# A minibinder for a HicB-like antitoxin

The target is the HicB-like antitoxin of toxin-antitoxin system domain-containing protein from Lactiplantibacillus fabifermentans.

Target sequence: MKMSKTHKGDFMTTEIVTYPIIVTAAGEGVHVTIPDIAGGETQGEDFVDGVNRAMLLIGQVLSRQPHLPAPSKLNELTLPEHAQAVYVAVDLTMYRQRFPVKVAVPVELPAYLVEASAAHNLDLDKFTTAVLAARLDM

Starting binder: QKLYTAKEAAEIFEKLRERLYEEAKKIAKKYRKKGFSSFDASSLLSAFVVVARKEGDKYSLSVKFLGNPRFFLQ

In silico complex, binder last:
Amino acid sequence: MKMSKTHKGDFMTTEIVTYPIIVTAAGEGVHVTIPDIAGGETQGEDFVDGVNRAMLLIGQVLSRQPHLPAPSKLNELTLPEHAQAVYVAVDLTMYRQRFPVKVAVPVELPAYLVEASAAHNLDLDKFTTAVLAARLDM
Amino acid sequence: QKLYTAKEAAEIFEKLRERLYEEAKKIAKKYRKKGFSSFDASSLLSAFVVVARKEGDKYSLSVKFLGNPRFFLQ
Repeated sequence: MKMSKTHKGDFMTTEIVTYPIIVTAAGEGVHVTIPDIAGGETQGEDFVDGVNRAMLLIGQVLSRQPHLPAPSKLNELTLPEHAQAVYVAVDLTMYRQRFPVKVAVPVELPAYLVEASAAHNLDLDKFTTAVLAARLDM
Repeated sequence: QKLYTAKEAAEIFEKLRERLYEEAKKIAKKYRKKGFSSFDASSLLSAFVVVARKEGDKYSLSVKFLGNPRFFLQ
């Protein structure tokens, strides 16, 4: 993806990324590497299964990262003989909703609200997340 | 079956990457504007992919069908 950083400007934005993957034969199935993704290795029962698993891996890994790596070009890849290279597109928006990066943010709240929240078994993390997402249309 | 040089294949793939990115953005924007909460635009655009297969110093290009990858959302 050309965007190598966390993009913020439009909180309704779709974050589409594109990356090359390298598919090689591995026994009766395939081995897949994703050069631009940390831990970017997976396997599949066939070409289609391998590509689908690679797209899932891209979504899972990148949804948890603040920075997006630049995609390699075909001529920057080291391809074994008969290896198959393909660009895939992944829509990170849905993955970020399922696998968001979490950070701790200290806040000061009136003591009576903290006590009331505890008495009602209110999960402040979930509550605050839901309110922020709704208020920011995210 | 035509074989492409590394330069030719890289140029074709870069143009495809740009097209894939732009079309995915258009489709995702359209569906979210219509309110589809579980739509994954990549599943529509990745149904067919162009594959470069290494053949010595050159590449053959082909198109492969991936099917309906809506399974990514579930």

Every structure and outcome described here is a computed prediction, not a laboratory measurement.

## The first strand and the neighboring helix

The first variant of the starting design, which is the initial reference, carries K54G. Binder K54, on the first strand, rests against target L79 and forms backbone hydrogen bonds with target H82 and A83. Predicted binding is reduced. Glycine keeps no lasting contact, probably because it both removes the side chain covering L79 and loosens the paired backbone.

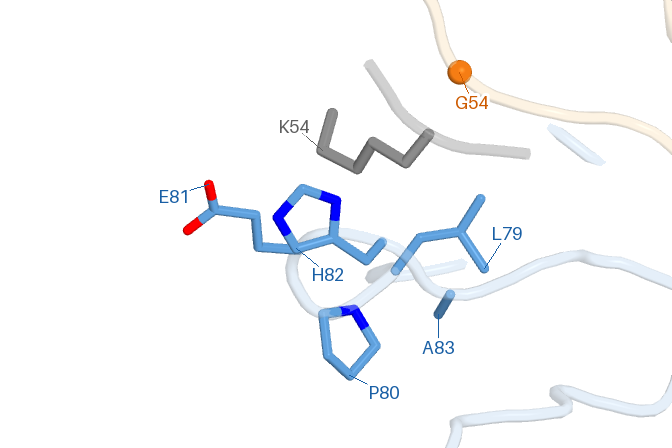
K54G beside target L79, H82 and A83, with the old side chain in gray, the new in orange and target residues in blue. In every panel, a dashed line is a polar contact in that particular model; the discussion ignores those that don't recur across predictions.

F13W enlarges a ring on the binder's first helix that meets target L74, V86 and Y87. The score is essentially level, and the reference stays. Tryptophan keeps those partners and adds target A85, so the site appears to accept a larger aromatic group without rewarding it.

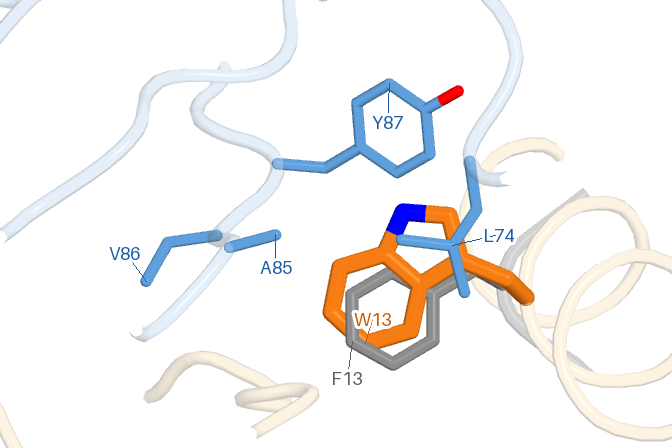
F13W with target L74, A85, V86 and Y87.

A52L alters a first-strand residue that touches target L74 and pairs with the backbone of target A85. This variant is superior by the score and becomes the reference. Leucine preserves both interactions, while binder A10 moves its contact from target N75 to L74, and binder Y59 also reaches L74. The larger side chain plausibly completes a hydrophobic cluster around that target leucine.

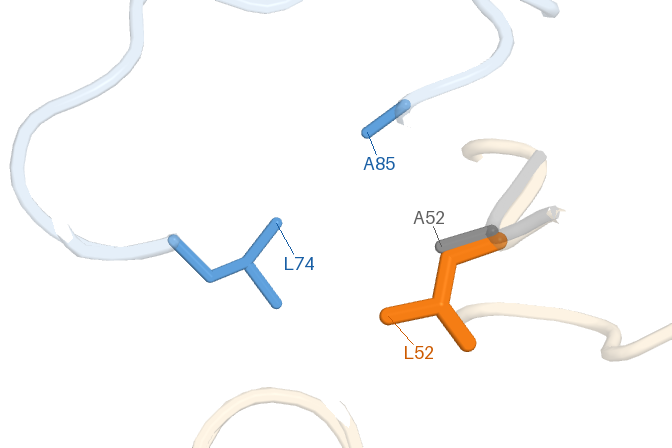
A52L next to target L74 and A85.

## The helix face and the loops

In A9Y + K25I, both mutations lie on the first helix, where A9 grazes target L74 and K25 lies against target I16. Predicted binding is greatly reduced. The binder cannot be placed reliably, so there are no contacts to explain the loss, and neither mutation can be singled out.

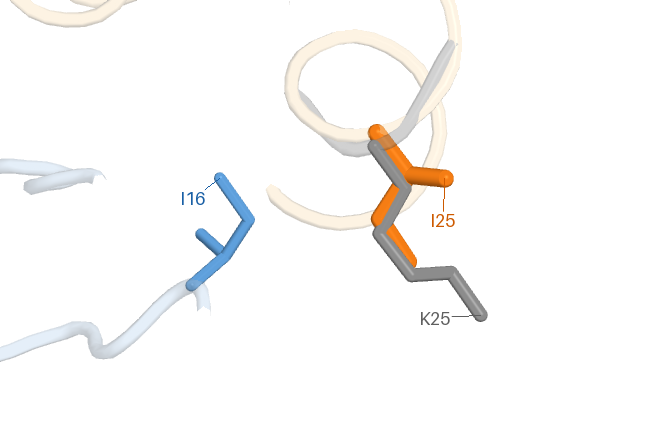
K25I near target I16.

R17W replaces a helix arginine that leans on target T18 and Y87. By the score, the result is far inferior. The binder shifts, tryptophan meets target M3 and A89 instead, and binder F13 loses target A85 and V86. A broad, rigid ring may not fit where the slender, flexible arginine lies.

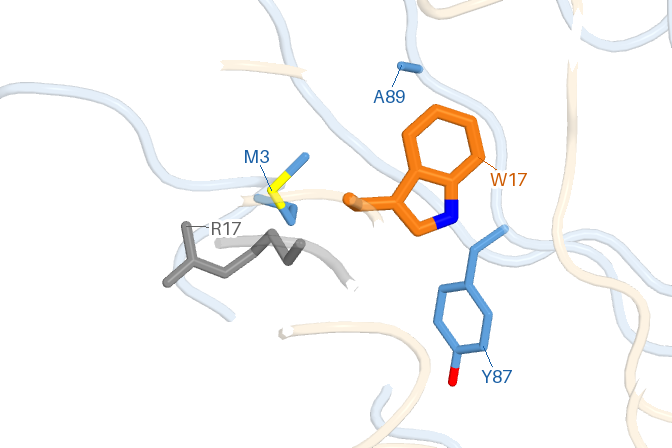
R17W with target M3, Y87 and A89, the old binder superimposed on the new pose.

A9E + L66K puts charges at the helix position bordering target L74 and at a loop leucine contacting target V48 and V51. Predicted binding is sharply reduced, and no dependable arrangement of the complex emerges. Burying lysine against two valines could be costly, although its effect cannot be separated from that of the glutamate.

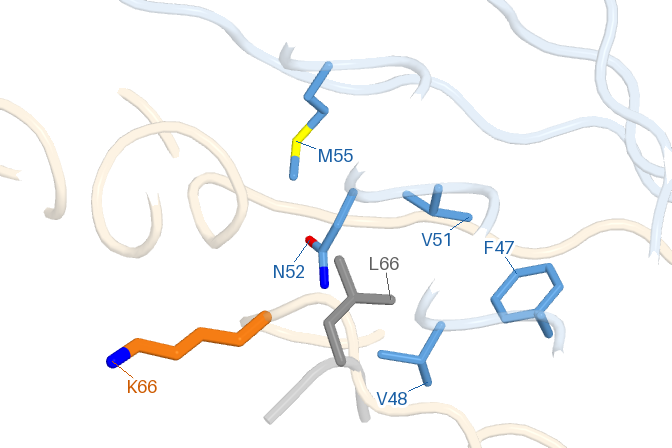
L66K near target F47, V48 and V51, the variant superimposed on the earlier design's pose.

S42M + V50W changes a loop serine that hydrogen-bonds to the backbone of target D91, and a first-strand valine that skims target A85 and V86. Predicted binding is improved, and both mutations join A52L in the reference. Methionine gives up the hydrogen bond and only brushes target V90, D91 and M94, while tryptophan remains as peripheral as the valine. These contacts do not explain the gain, which belongs to the pair.

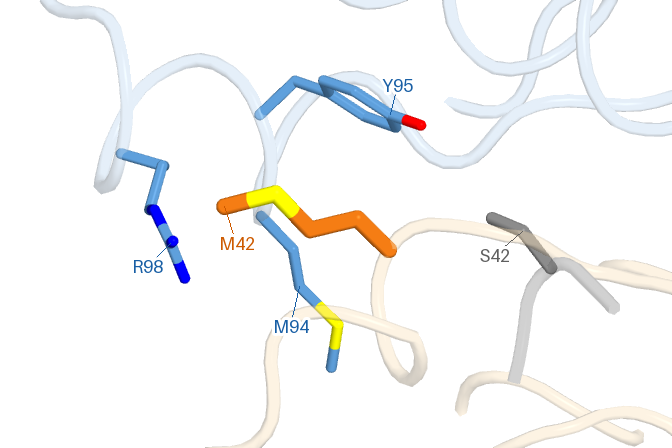
S42M with target M94, Y95 and R98, the old binder overlaid on the new pose.

Y21H substitutes a smaller ring for the helix tyrosine lying on target I16 and T18. Predicted binding is unchanged, so the mutation is not kept. Histidine touches the same residues, suggesting that the full bulk of tyrosine is unnecessary.

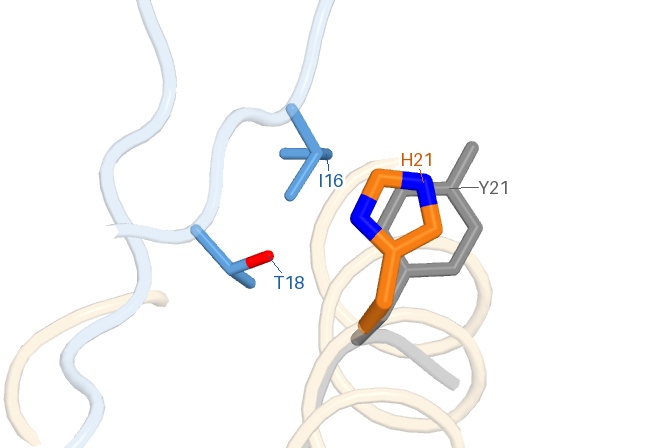
Y21H against target I16 and T18.

F72L affects a binder loop residue with no persistent target partner. The variant scores about even with the reference, which stands. Leucine also stays off the target, the likely reason that the exchange matters little.

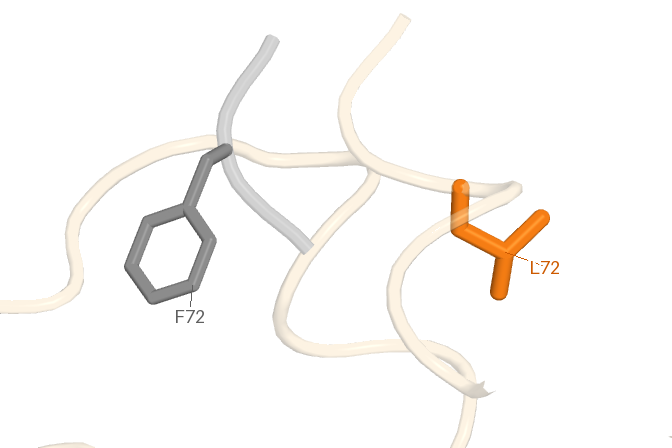
F72L, with the old binder overlaid on the new pose and no target residue near enough to draw.

## The strand beside target L74 and Q84

L52A + R53K restores alanine opposite target L74 and A85 and exchanges the adjacent arginine, which contacts target H82 and Q84. The combination is inferior by the score. Both positions retain their partners, but binder A10 loses target L74, and binder F13 loses target P20 and A85. This hints at looser packing of the helix.

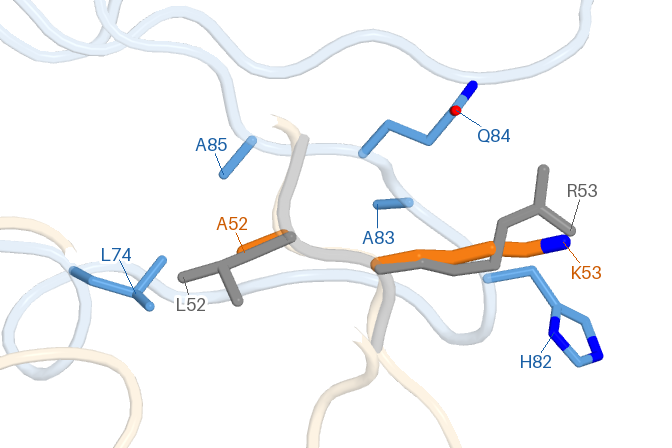
L52A + R53K with target L74, H82, Q84 and A85.

Y21H + L52A couples the same reversion beside target L74 with histidine at the helix site over target I16 and T18. Predicted binding is reduced. The mutated residues keep their partners, yet binder A10 and F13 suffer the same losses. Since Y21H alone is neutral, alanine is the likelier cause.

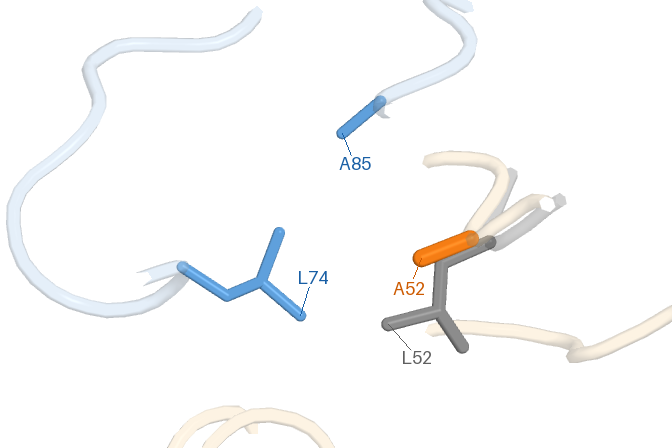
The L52A mutation of Y21H + L52A, with target L74 and A85.

L52A alone isolates the shortening of the side chain facing target L74. It is inferior by the score, and the reference keeps leucine. The backbone bond to target A85 survives, while the same A10 and F13 contacts vanish from the binder's helix. Leucine thus seems to matter through the way it seats its neighbors, an effect that its own partners would not reveal.

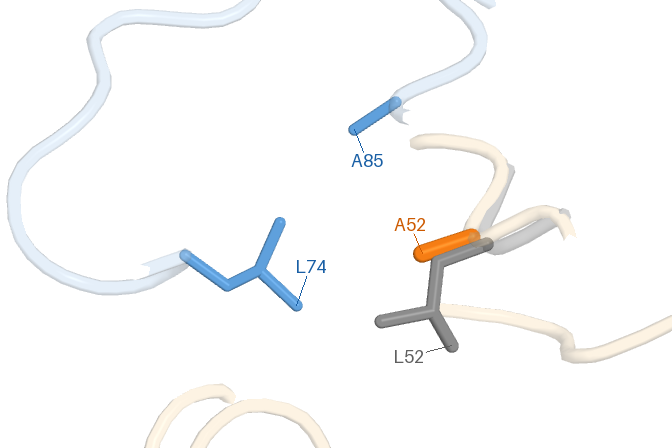
L52A alone, beside target L74 and A85.

L52A + K54R combines that reversion with a change to the strand lysine that covers target L79 and pairs with target H82 and A83. The outcome is reduced predicted binding. Arginine adds a hydrogen bond to the backbone of target L79 and contacts with target P80 and E81, but these apparently cannot offset the helix contacts lost again with alanine.

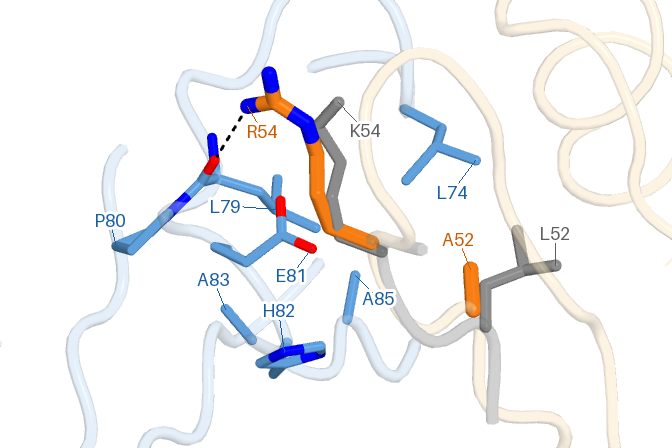
L52A + K54R with target L74, L79, P80, E81 and A85.

Y21H + R53K changes the residues facing target I16 and T18 and target H82 and Q84, with binder L52 in place. The score is comparable, and neither mutation is adopted. Both new side chains keep the old partners, which supports the reading that L52A causes the losses in their earlier pairings.

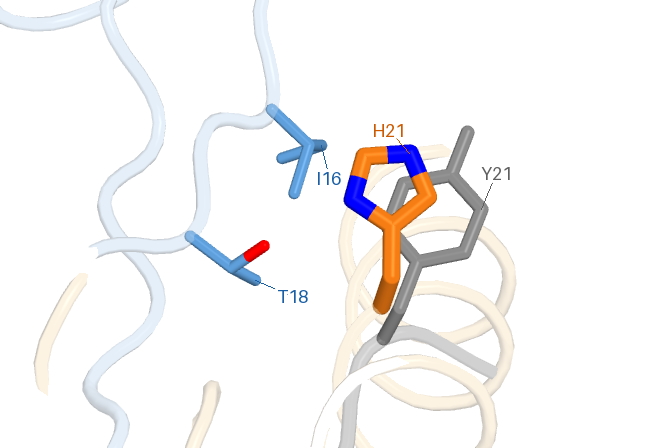
The Y21H mutation of Y21H + R53K, with target I16 and T18.

## The rim and the aromatic contacts

A41G + F65H alters a loop alanine at the fringe of target M94 and a second-strand phenylalanine just reaching target V48. Predicted binding is unchanged, as is the reference. Glycine lightly touches target Y95 and histidine still grazes target V48, so both sites are probably too marginal to count for much.

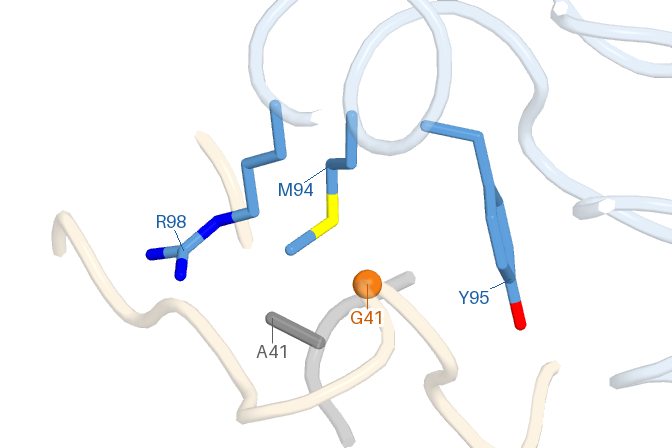
A41G near target M94, Y95 and R98, the old binder superimposed on the new pose.

F13Y + Y59L changes two aromatic residues. On the binder's helix, F13 contacts target P20, L74, A85, V86 and Y87, while Y59 on the second strand spans target L74 and L79. This variant is far inferior by the score. The binder moves, leaving Y13 with only target Y87 and L59 with only target L74. A hydroxyl in a largely nonpolar site, a shortened bridge to L79, or both could be responsible.

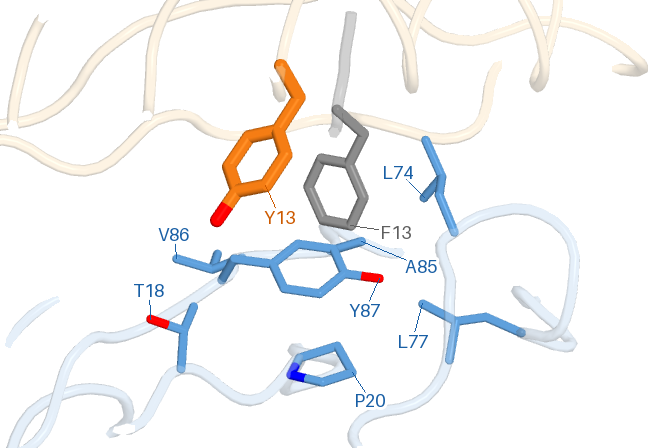
F13Y among target P20, L74, A85, V86 and Y87.

K54R by itself replaces the lysine over target L79, with binder L52 retained. Predicted binding is effectively unchanged, and lysine stays. Arginine preserves the side-chain contact and strand pairing and adds a hydrogen bond to the backbone of target L79. That bond may earn little because it competes with water.

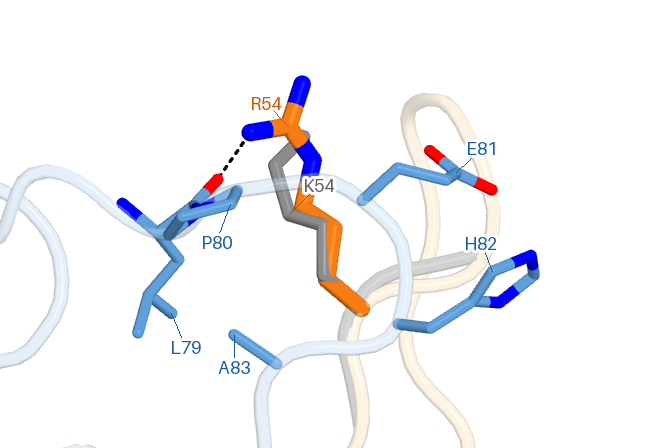
K54R alongside target L79, H82 and A83.

Y21H + F39Y pairs the helix substitution over target I16 and T18 with a hydroxyl added to a loop ring that has no stable target contact. The variant roughly ties with the reference and is not carried forward. Histidine keeps both partners and binder Y39 remains unengaged, consistent with an interface that has hardly changed.

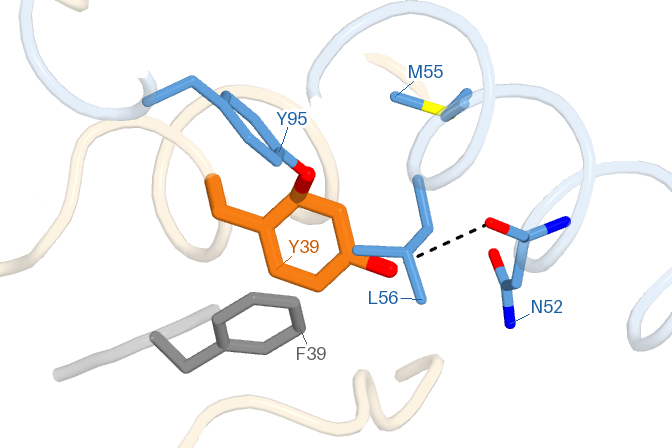
F39Y with target N52, M55, L56 and Y95, the old binder overlaid on the new pose.

## The whole interface

The best design carries S42M + V50W + A52L. It is far superior to the starting binder by the score, and its interface is predicted with confidence.

Final binder: QKLYTAKEAAEIFEKLRERLYEEAKKIAKKYRKKGFSSFDAMSLLSAFVWVLRKEGDKYSLSVKFLGNPRFFLQ

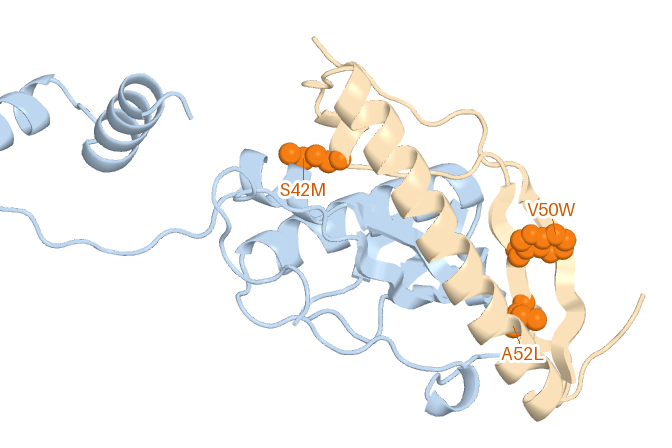
The final complex, with the target in pale blue, the binder in pale orange and side chains that differ from the start as orange spheres.

The predictions favor a binder strand that pairs with the backbone of target H82, A83 and A85, backed by hydrophobic packing around target L74. Leucine rather than alanine at binder position 52 is the best-supported preference. Position 54 suits a long side chain, lysine or arginine, across target L79, and position 13 accommodates phenylalanine or tryptophan. Binder M42 and W50 are favored together, with their separate roles unresolved. Position 21 accepts tyrosine or histidine, and position 53 appears to accept arginine or lysine.

The predictions argue against glycine at binder position 54 and tryptophan in place of R17. They also favor keeping binder Y59 over target L74 and L79, binder L66 on target F47, V48 and V51, and binder A9 and K25 as they are. That advice is less certain, because F13Y + Y59L, A9E + L66K and A9Y + K25I are seen to reduce predicted binding only as pairs.